Editing a nanobody against a Microviridae nonstructural protein

The target was a nonstructural protein from Microviridae sp.: MKHQVLSVYDSKAKAFAQPFFTANREIALRAFAAAVNDRELLVGKFPQDYTLYLLGEFDDELGGINMLPQPENLGLAANFKTE

The starting nanobody, numbered sequentially rather than by an antibody scheme, was: QVQLVESGGGLVQAGGSLRLSCAASGRTFSTYIMGWFRQAPGKERDIVAAIFSNGGSTYYADSVKGRFTISRDNAKNTVYLQMNSLKPEDTAVYYCNAETLDFSDYPSGKSWGQGTQVTVSS

Backbone model:
């Protein structure tokens, strides 16, 4: 199985957060959008500072990580706000 | 995920000060966005202050700006809330919160402490 490798870029820290893994990119997009609109989470309080990126994939049969040539921008947190 | 233990609450006179502490377990403490929320009786839990993993960026609710200071000590896995010039409207249960930018397990990845009572008498 090939897991998607994602990270959130923090533009104030000028750094990517620890990467995380989902079965596909749509799971990550839905979770990020929901988190951005969650009043009990801080990511939505700073919607101009956080951007979701796809970095590559992890193959759990071979133990290999295949990185994209450069991170793929999946969207700024502000793009997911519903208010 | 991470276990959070708040302390430092209590009864204090208006104009007084308290310092809340939140001890976290876990090797990745430095990667969390740490925050304090509060819930007064009959109200929703609402954000008070946050400090980001870079240690330089902070957020304060308008109602506490200039009176409260959030800080973190990554070596001790602890976040602090210094509360000065306390007012009766600051009376609430204060909750420590740890938030990652890991959304693989949202919403079940959220972590909260048990809360500590702050009571400000007039």
């Amino acid at each position: 199985m090939k897991h998607q490798v994602l990270s959130v870029y923090d533009s104030k820290a000028k750094a990517f957060a620890q990467p995380f893994f989902t079965a596909n990119r749509e799971i990550a997009l839905r979770a990020f959008a929901a988190a951005v609109n969650d009043r009990e989470l801080l990511v939505g309080k700073f919607p101009q500072d956080y951007t979701l990126y796809l970095l590559g994939e992890f193959d759990d049969e071979l133990g290999g990580i295949n990185m994209l040539p450069q991170p793929e921008n999946l969207g700024l947190a502000a793009n997911f706000k519903t208010e | 995920q991470v276990q959070l233990v708040e302390s430092g609450g209590g009864l204090v006179q208006a104009g007084g000060s308290l310092r809340l502490s939140c001890a976290a377990s876990g090797r990745t403490f430095s990667t969390y966005i740490m925050g304090w929320f509060r819930q007064a009786p009959g109200k929703e839990r609402d954000i008070v202050a946050a400090i980001f993993s870079n240690g330089g960026s902070t957020y304060y609710a308008d109602s506490v700006k200039g009176r409260f200071t959030i800080s973190r000590d990554n070596a001790k896995n602890t976040v602090y809330l210094q509360m000065n010039s306390l007012k009766p409207e600051d009376t609430a249960v204060y909750y420590c919160n740890a938030e990652t930018l890991d959304f693989s397990d949202y919403p079940s990845g959220k972590s909260w402490g048990q809360g500590t009572q702050v009571t400000v008498s007039s």

All structures and binding outcomes here were computed, not measured.

The first step combined T28V in CDR1 with F103H in CDR3. T28 had only grazed target Q18, while F103 lay against target V8, F20, F32, A35 and V43. The pair was predicted to be harmful, and the starting design remained the baseline. V28 made no lasting contact, and H103 kept only A35 and V43. A smaller, more polar ring probably suited this hydrophobic patch poorly, though neither edit was tested alone.

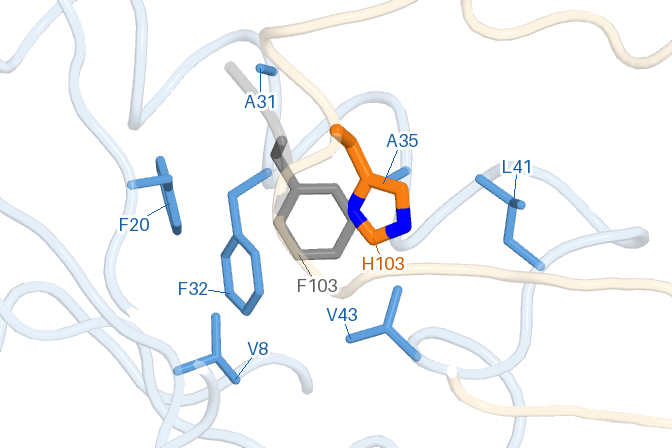
F103H among target V8, F20, F32, A35 and V43, with the old side chain gray, the new one orange and target residues blue. Dashes in these pictures mark polar contacts in a single prediction; the text counts only contacts that most of the models share.

Next came S104F and K110R, both in CDR3. S104 had rested on target F20, and K110 had formed salt bridges with target D38 and E40 while touching L41. The prediction was that the pair was very harmful, and it was dropped. The binder could not be placed reliably. Arginine keeps the positive charge, so crowding by phenylalanine was a plausible but untested cause.

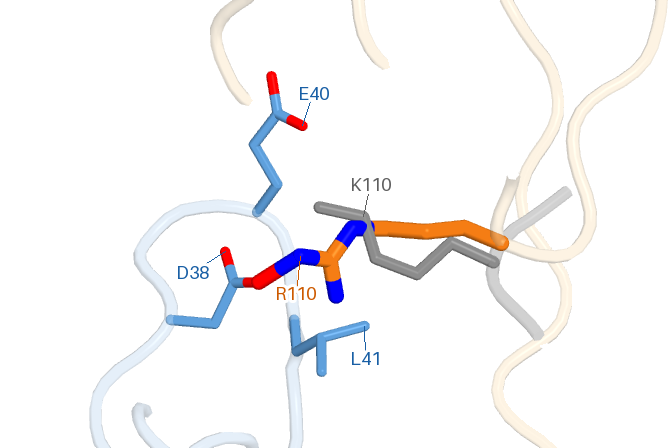
K110R with target D38, E40 and L41.

S53R changed a CDR2 serine that had no consistent contact with the target. The edit was predicted to be helpful and entered the baseline. R53 reached target A13, probably thanks to its length. Binder I33, I47 and F52 also gained contacts with target Y50, K45 and K12 respectively, while binder T31 lost Q18, so some of the benefit may have been indirect.

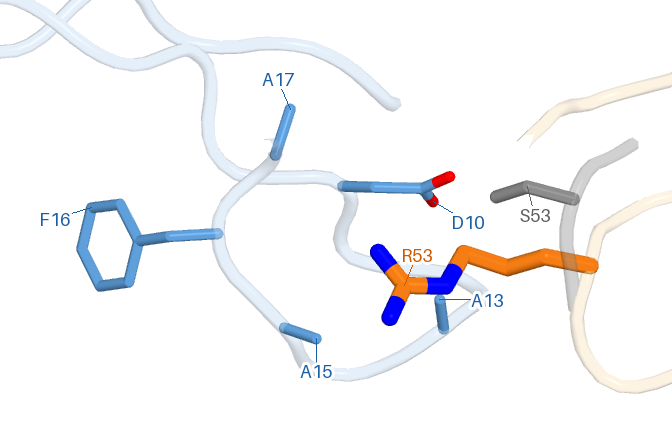
S53R near target D10, A13 and A17.

L101I altered a CDR3 leucine nestled among target V8, A17, V43 and Y50. Although chemically conservative, it was predicted to be very harmful and was discarded. No dependable pose emerged. Isoleucine branches closer to the backbone, which may have spoiled the fit or the loop's shape.

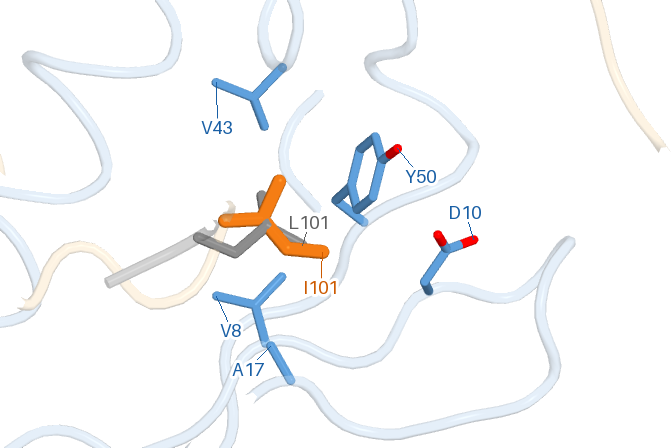
L101I with target V8, A17, V43 and Y50.

E99Q removed the charge from a CDR3 glutamate that touched target L42 and hydrogen-bonded to its backbone. This was predicted to be harmless, with no clear gain, so the baseline stood. Q99 bonded to the backbone of both E40 and L42 and touched L41, since an amide can donate as well as accept hydrogen bonds. Lost contacts at binder I33, F37 and I47 may have offset this.

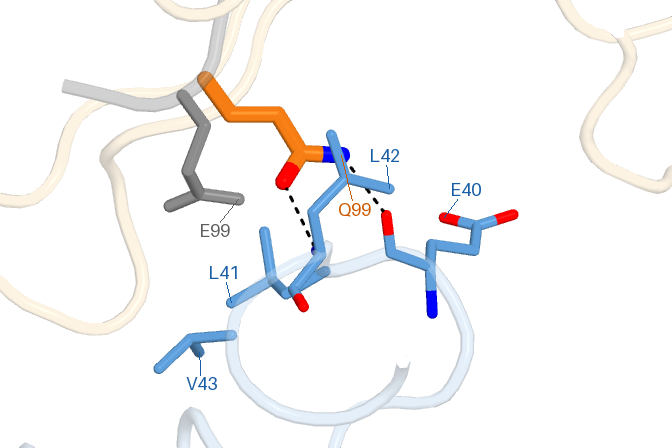
E99Q beside target E40, L41 and L42.

E99R put a long, positive side chain in place of the same glutamate, with its backbone bond to target L42. Predicted to be harmful, it was rejected. R99 touched L41 but made no backbone bond, suggesting that the site needed a polar group of the original length.

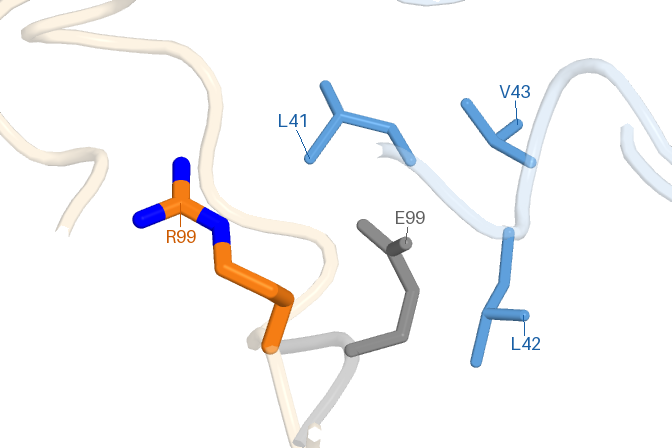
E99R beside target L41, L42 and V43.

The following step paired S57D in CDR2 with K110S. S57 had brushed target K12, and K110 had bridged to target D38 and E40. Together the edits were predicted to be very harmful, and they were set aside. Without a trustworthy pose, the loss could not be assigned to either the removed lysine or the added acid.

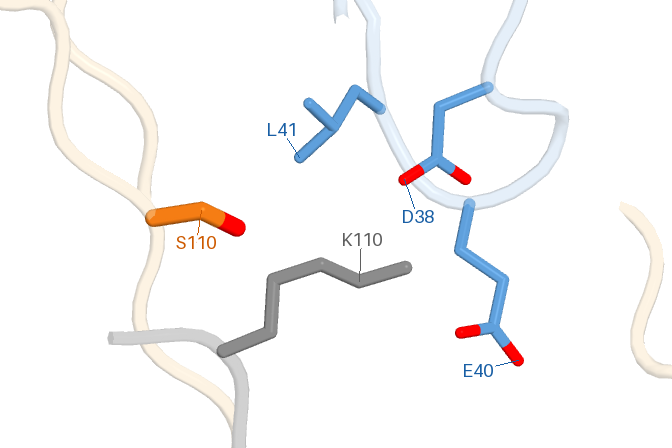
K110S, laid onto the earlier design's pose, with target D38, E40 and L41.

K110S was then combined with E99Q, changing both the lysine that paired with target D38 and E40 and the glutamate bonded to target L42. This combination was predicted to be harmless, and the baseline did not change. S110 only skimmed L41, while Q99 again bonded to the E40 and L42 backbone. The salt bridges therefore seemed dispensable, at least with glutamine at 99.

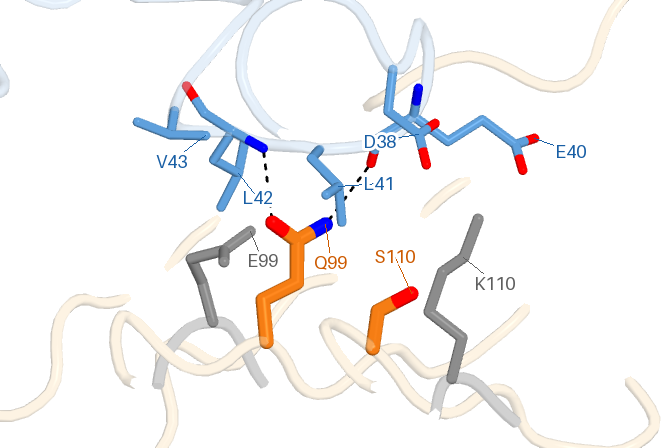
E99Q and K110S with target D38, E40, L41 and L42.

Another step joined E99Q to G109V in CDR3. E99 had its hold on target L42, whereas G109 had no regular contact. The pair was predicted to be helpful, and both edits were carried forward. Q99 made its backbone bonds, and V109 leaned against target L41. Binder R53 gained a bond to the target F16 backbone, though binder N54 lost one to K12. Because E99Q alone had made little difference, the gain probably came from valine covering the hydrophobic L41, perhaps in concert with Q99.

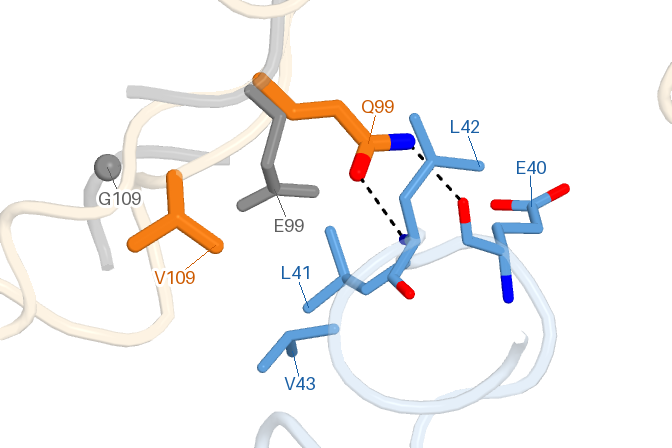
E99Q and G109V near target E40, L41 and L42.

F52N in CDR2 was tried with L101Y. F52 had lain against target K12, and L101 against target V8, D10, A17 and Y50. A harmful effect was predicted, and neither edit was kept. Y101 retained most of its neighbours and hydrogen-bonded to Y50, but N52 hardly reached A13. Losing the aromatic surface at 52 may have outweighed the new bond, although the tyrosine could also have been too bulky.

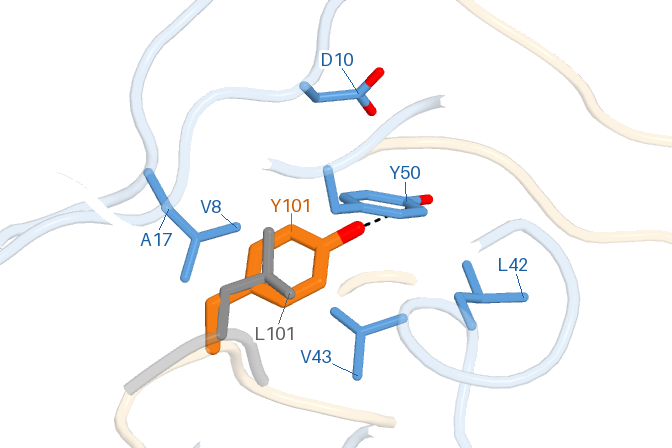
L101Y among target V8, A17, V43 and Y50.

F103W enlarged the ring that sat against target V8, F20, F32 and A35. It was predicted to be very harmful and was abandoned. W103 kept all those neighbours and added V43, so its contacts did not explain the result. Binder S104 left F20 and bonded to the target F21 backbone, hinting that the larger ring had displaced the loop.

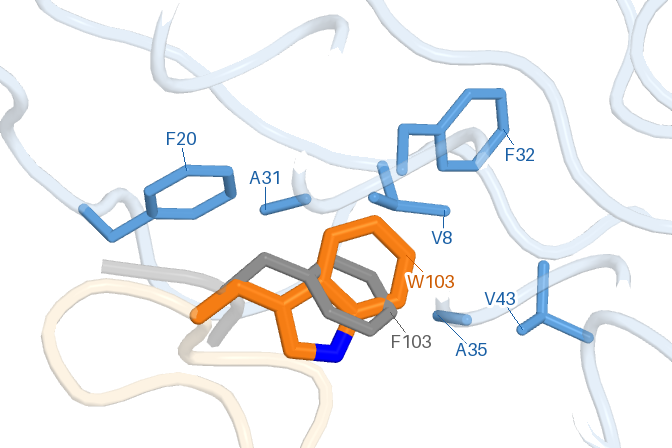
F103W among target V8, F20, F32, A35 and V43.

S57D was next paired with P107D in CDR3. S57 now hydrogen-bonded to the backbone of target K12, while P107 had no persistent contact. These edits were predicted to be helpful, and both joined the baseline. D57 merely grazed K12 and D107 stayed clear of the target, so direct contacts offered no explanation. Elsewhere, binder F52 gained target L42 and F46, and binder Y106 bonded to target D38, while R53 lost its F16 bond. The loops may have settled differently, but neither edit could be credited alone.

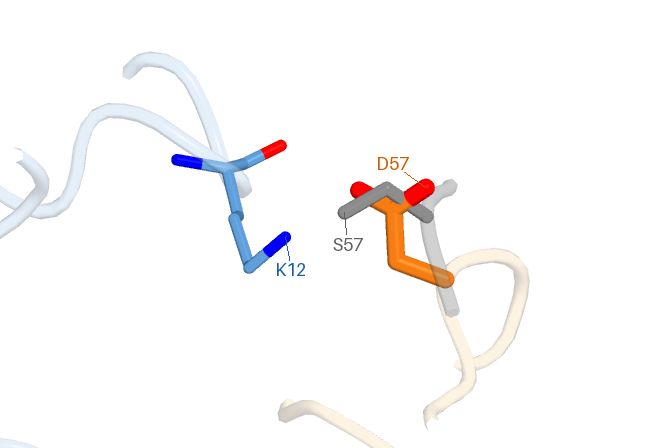
S57D beside target K12.

Y59D replaced a CDR2 tyrosine lying across target K45 and F46. It was predicted to be very harmful, leaving the baseline as it was. D59 still touched F46 and formed a salt bridge with K12, but sat near the like-charged target D49, and binder F52 lost L42 and F46. The missing ring probably loosened this hydrophobic cluster, and repulsion may have added to the cost.

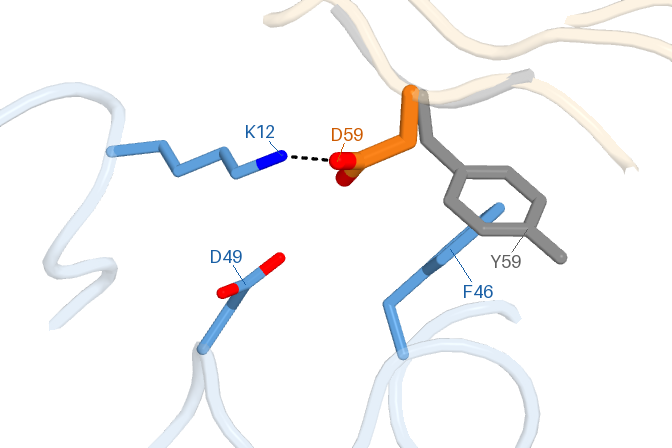
Y59D with target K12, F46 and D49, the old binder laid onto the new pose.

D102W and K110N were made together in CDR3. D102 had touched target F20, and K110 had engaged target D38, E40 and L41. The step was predicted to be very harmful and was not retained. W102 touched Q18 and F20, N110 kept only L41, and binder T31, F52 and Y59 each lost contacts. Since serine at 110 had once been tolerated, the bulky tryptophan was suspect, but the lost salt bridges may have mattered on this baseline.

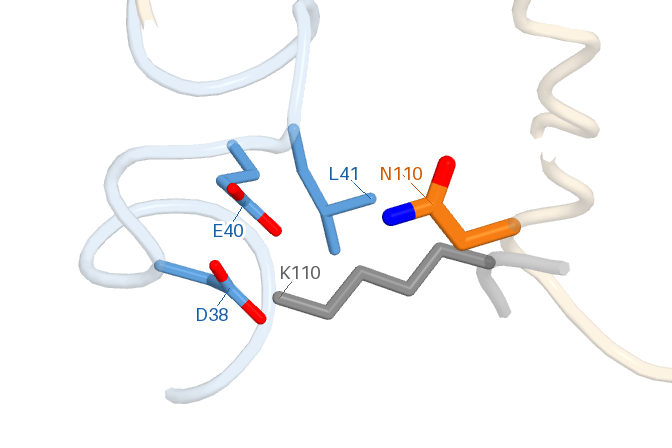
K110N with target D38, E40 and L41.

Y59R was combined with Y106E in CDR3. Y59 had covered target K45 and F46, while Y106 had rested on the helical A34 and A35 of the target and bonded to D38. Replacing both was predicted to be harmful, so the tyrosines stayed. R59 formed salt bridges with target D10 and D49, but E106 lost hold of the target, binder D57 came near the like-charged D10, and F52 again lost L42 and F46. New charge pairs apparently could not make up for the lost rings.

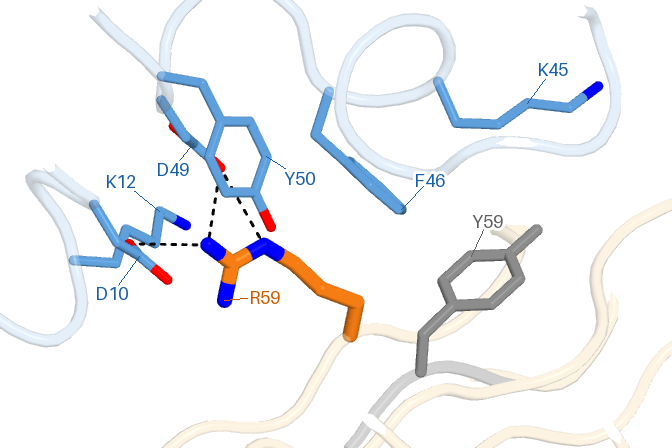
Y59R near target D10, K12, F46 and D49.

Y59S and S104G shrank the tyrosine on target K45 and F46 and the serine on target F20. This was predicted to be very harmful, and the baseline was kept. S59 retained only F46, and G104 made just glancing contact with F20, F21 and T22. Binder F52 lost L42, as with every replacement of Y59, suggesting that the tyrosine supported it. Glycine may also have made CDR3 too flexible.

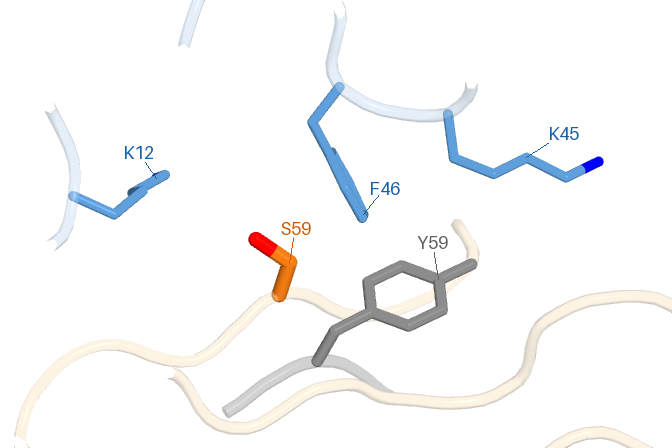
Y59S with target K12, K45 and F46.

I33L in CDR1 was paired with L101K. I33 had touched target L42, and L101 had touched target V8, A17 and Y50. The two were predicted to be very harmful and were discarded. Both new residues kept the same neighbours, but binder F52 lost L42 and F46, and binder R53 lost A17. Placing a charge in a largely nonpolar site was a likely cost, though I33L may have contributed.

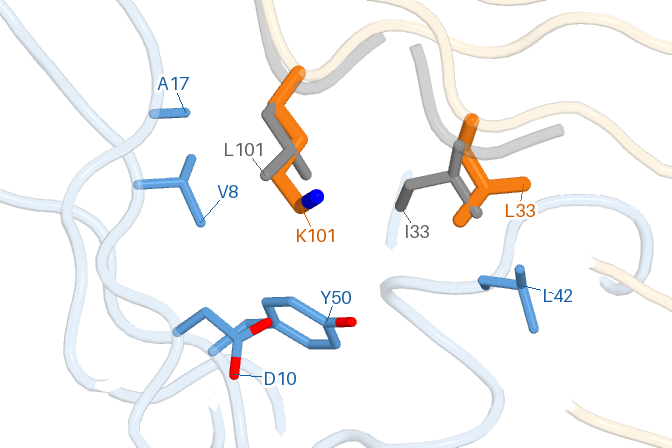
L101K and I33L with target V8, A17, L42 and Y50.

The best design carried S53R, S57D, E99Q, P107D and G109V. It was predicted to be much better than the start, with a confidently modelled interface. Its sequence was: QVQLVESGGGLVQAGGSLRLSCAASGRTFSTYIMGWFRQAPGKERDIVAAIFRNGGDTYYADSVKGRFTISRDNAKNTVYLQMNSLKPEDTAVYYCNAQTLDFSDYDSVKSWGQGTQVTVSS

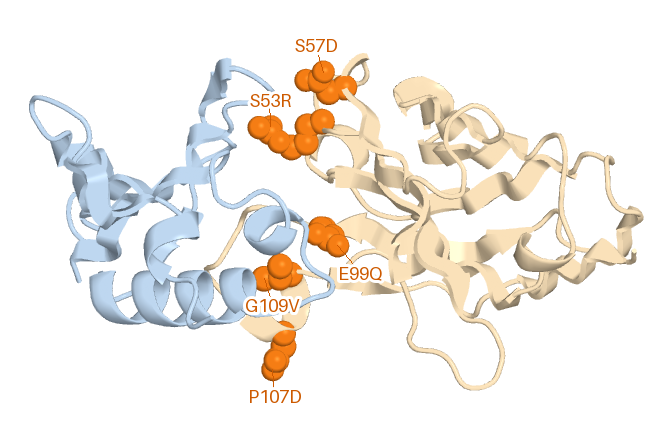
The final complex, with the target pale blue, the binder pale orange and side chains that differ from the start as orange spheres.

Overall, the predictions favored closely fitting hydrophobic side chains in CDR3: leucine at 101 against target V8, A17 and Y50, phenylalanine at 103 against V8, F20, F32 and A35, and valine at 109 against L41. They also favored keeping the aromatic F52 and Y59 around target F46 and Y106 on the target helix, although F52 and Y106 were changed only alongside other edits.

Among polar residues, the models favored glutamine or glutamate at 99 to bond to the target L42 backbone, and arginine at 53, which finally paired with target D10. Aspartates at 57 and 107 were supported only as a pair. Keeping serine at 104, and lysine at 110 opposite target D38 and E40, was the safer choice, though the lysine was not always needed. The predictions argued against reshaping 101 or 103, even conservatively, against arginine at 99, and against trading aromatic contacts for new salt bridges.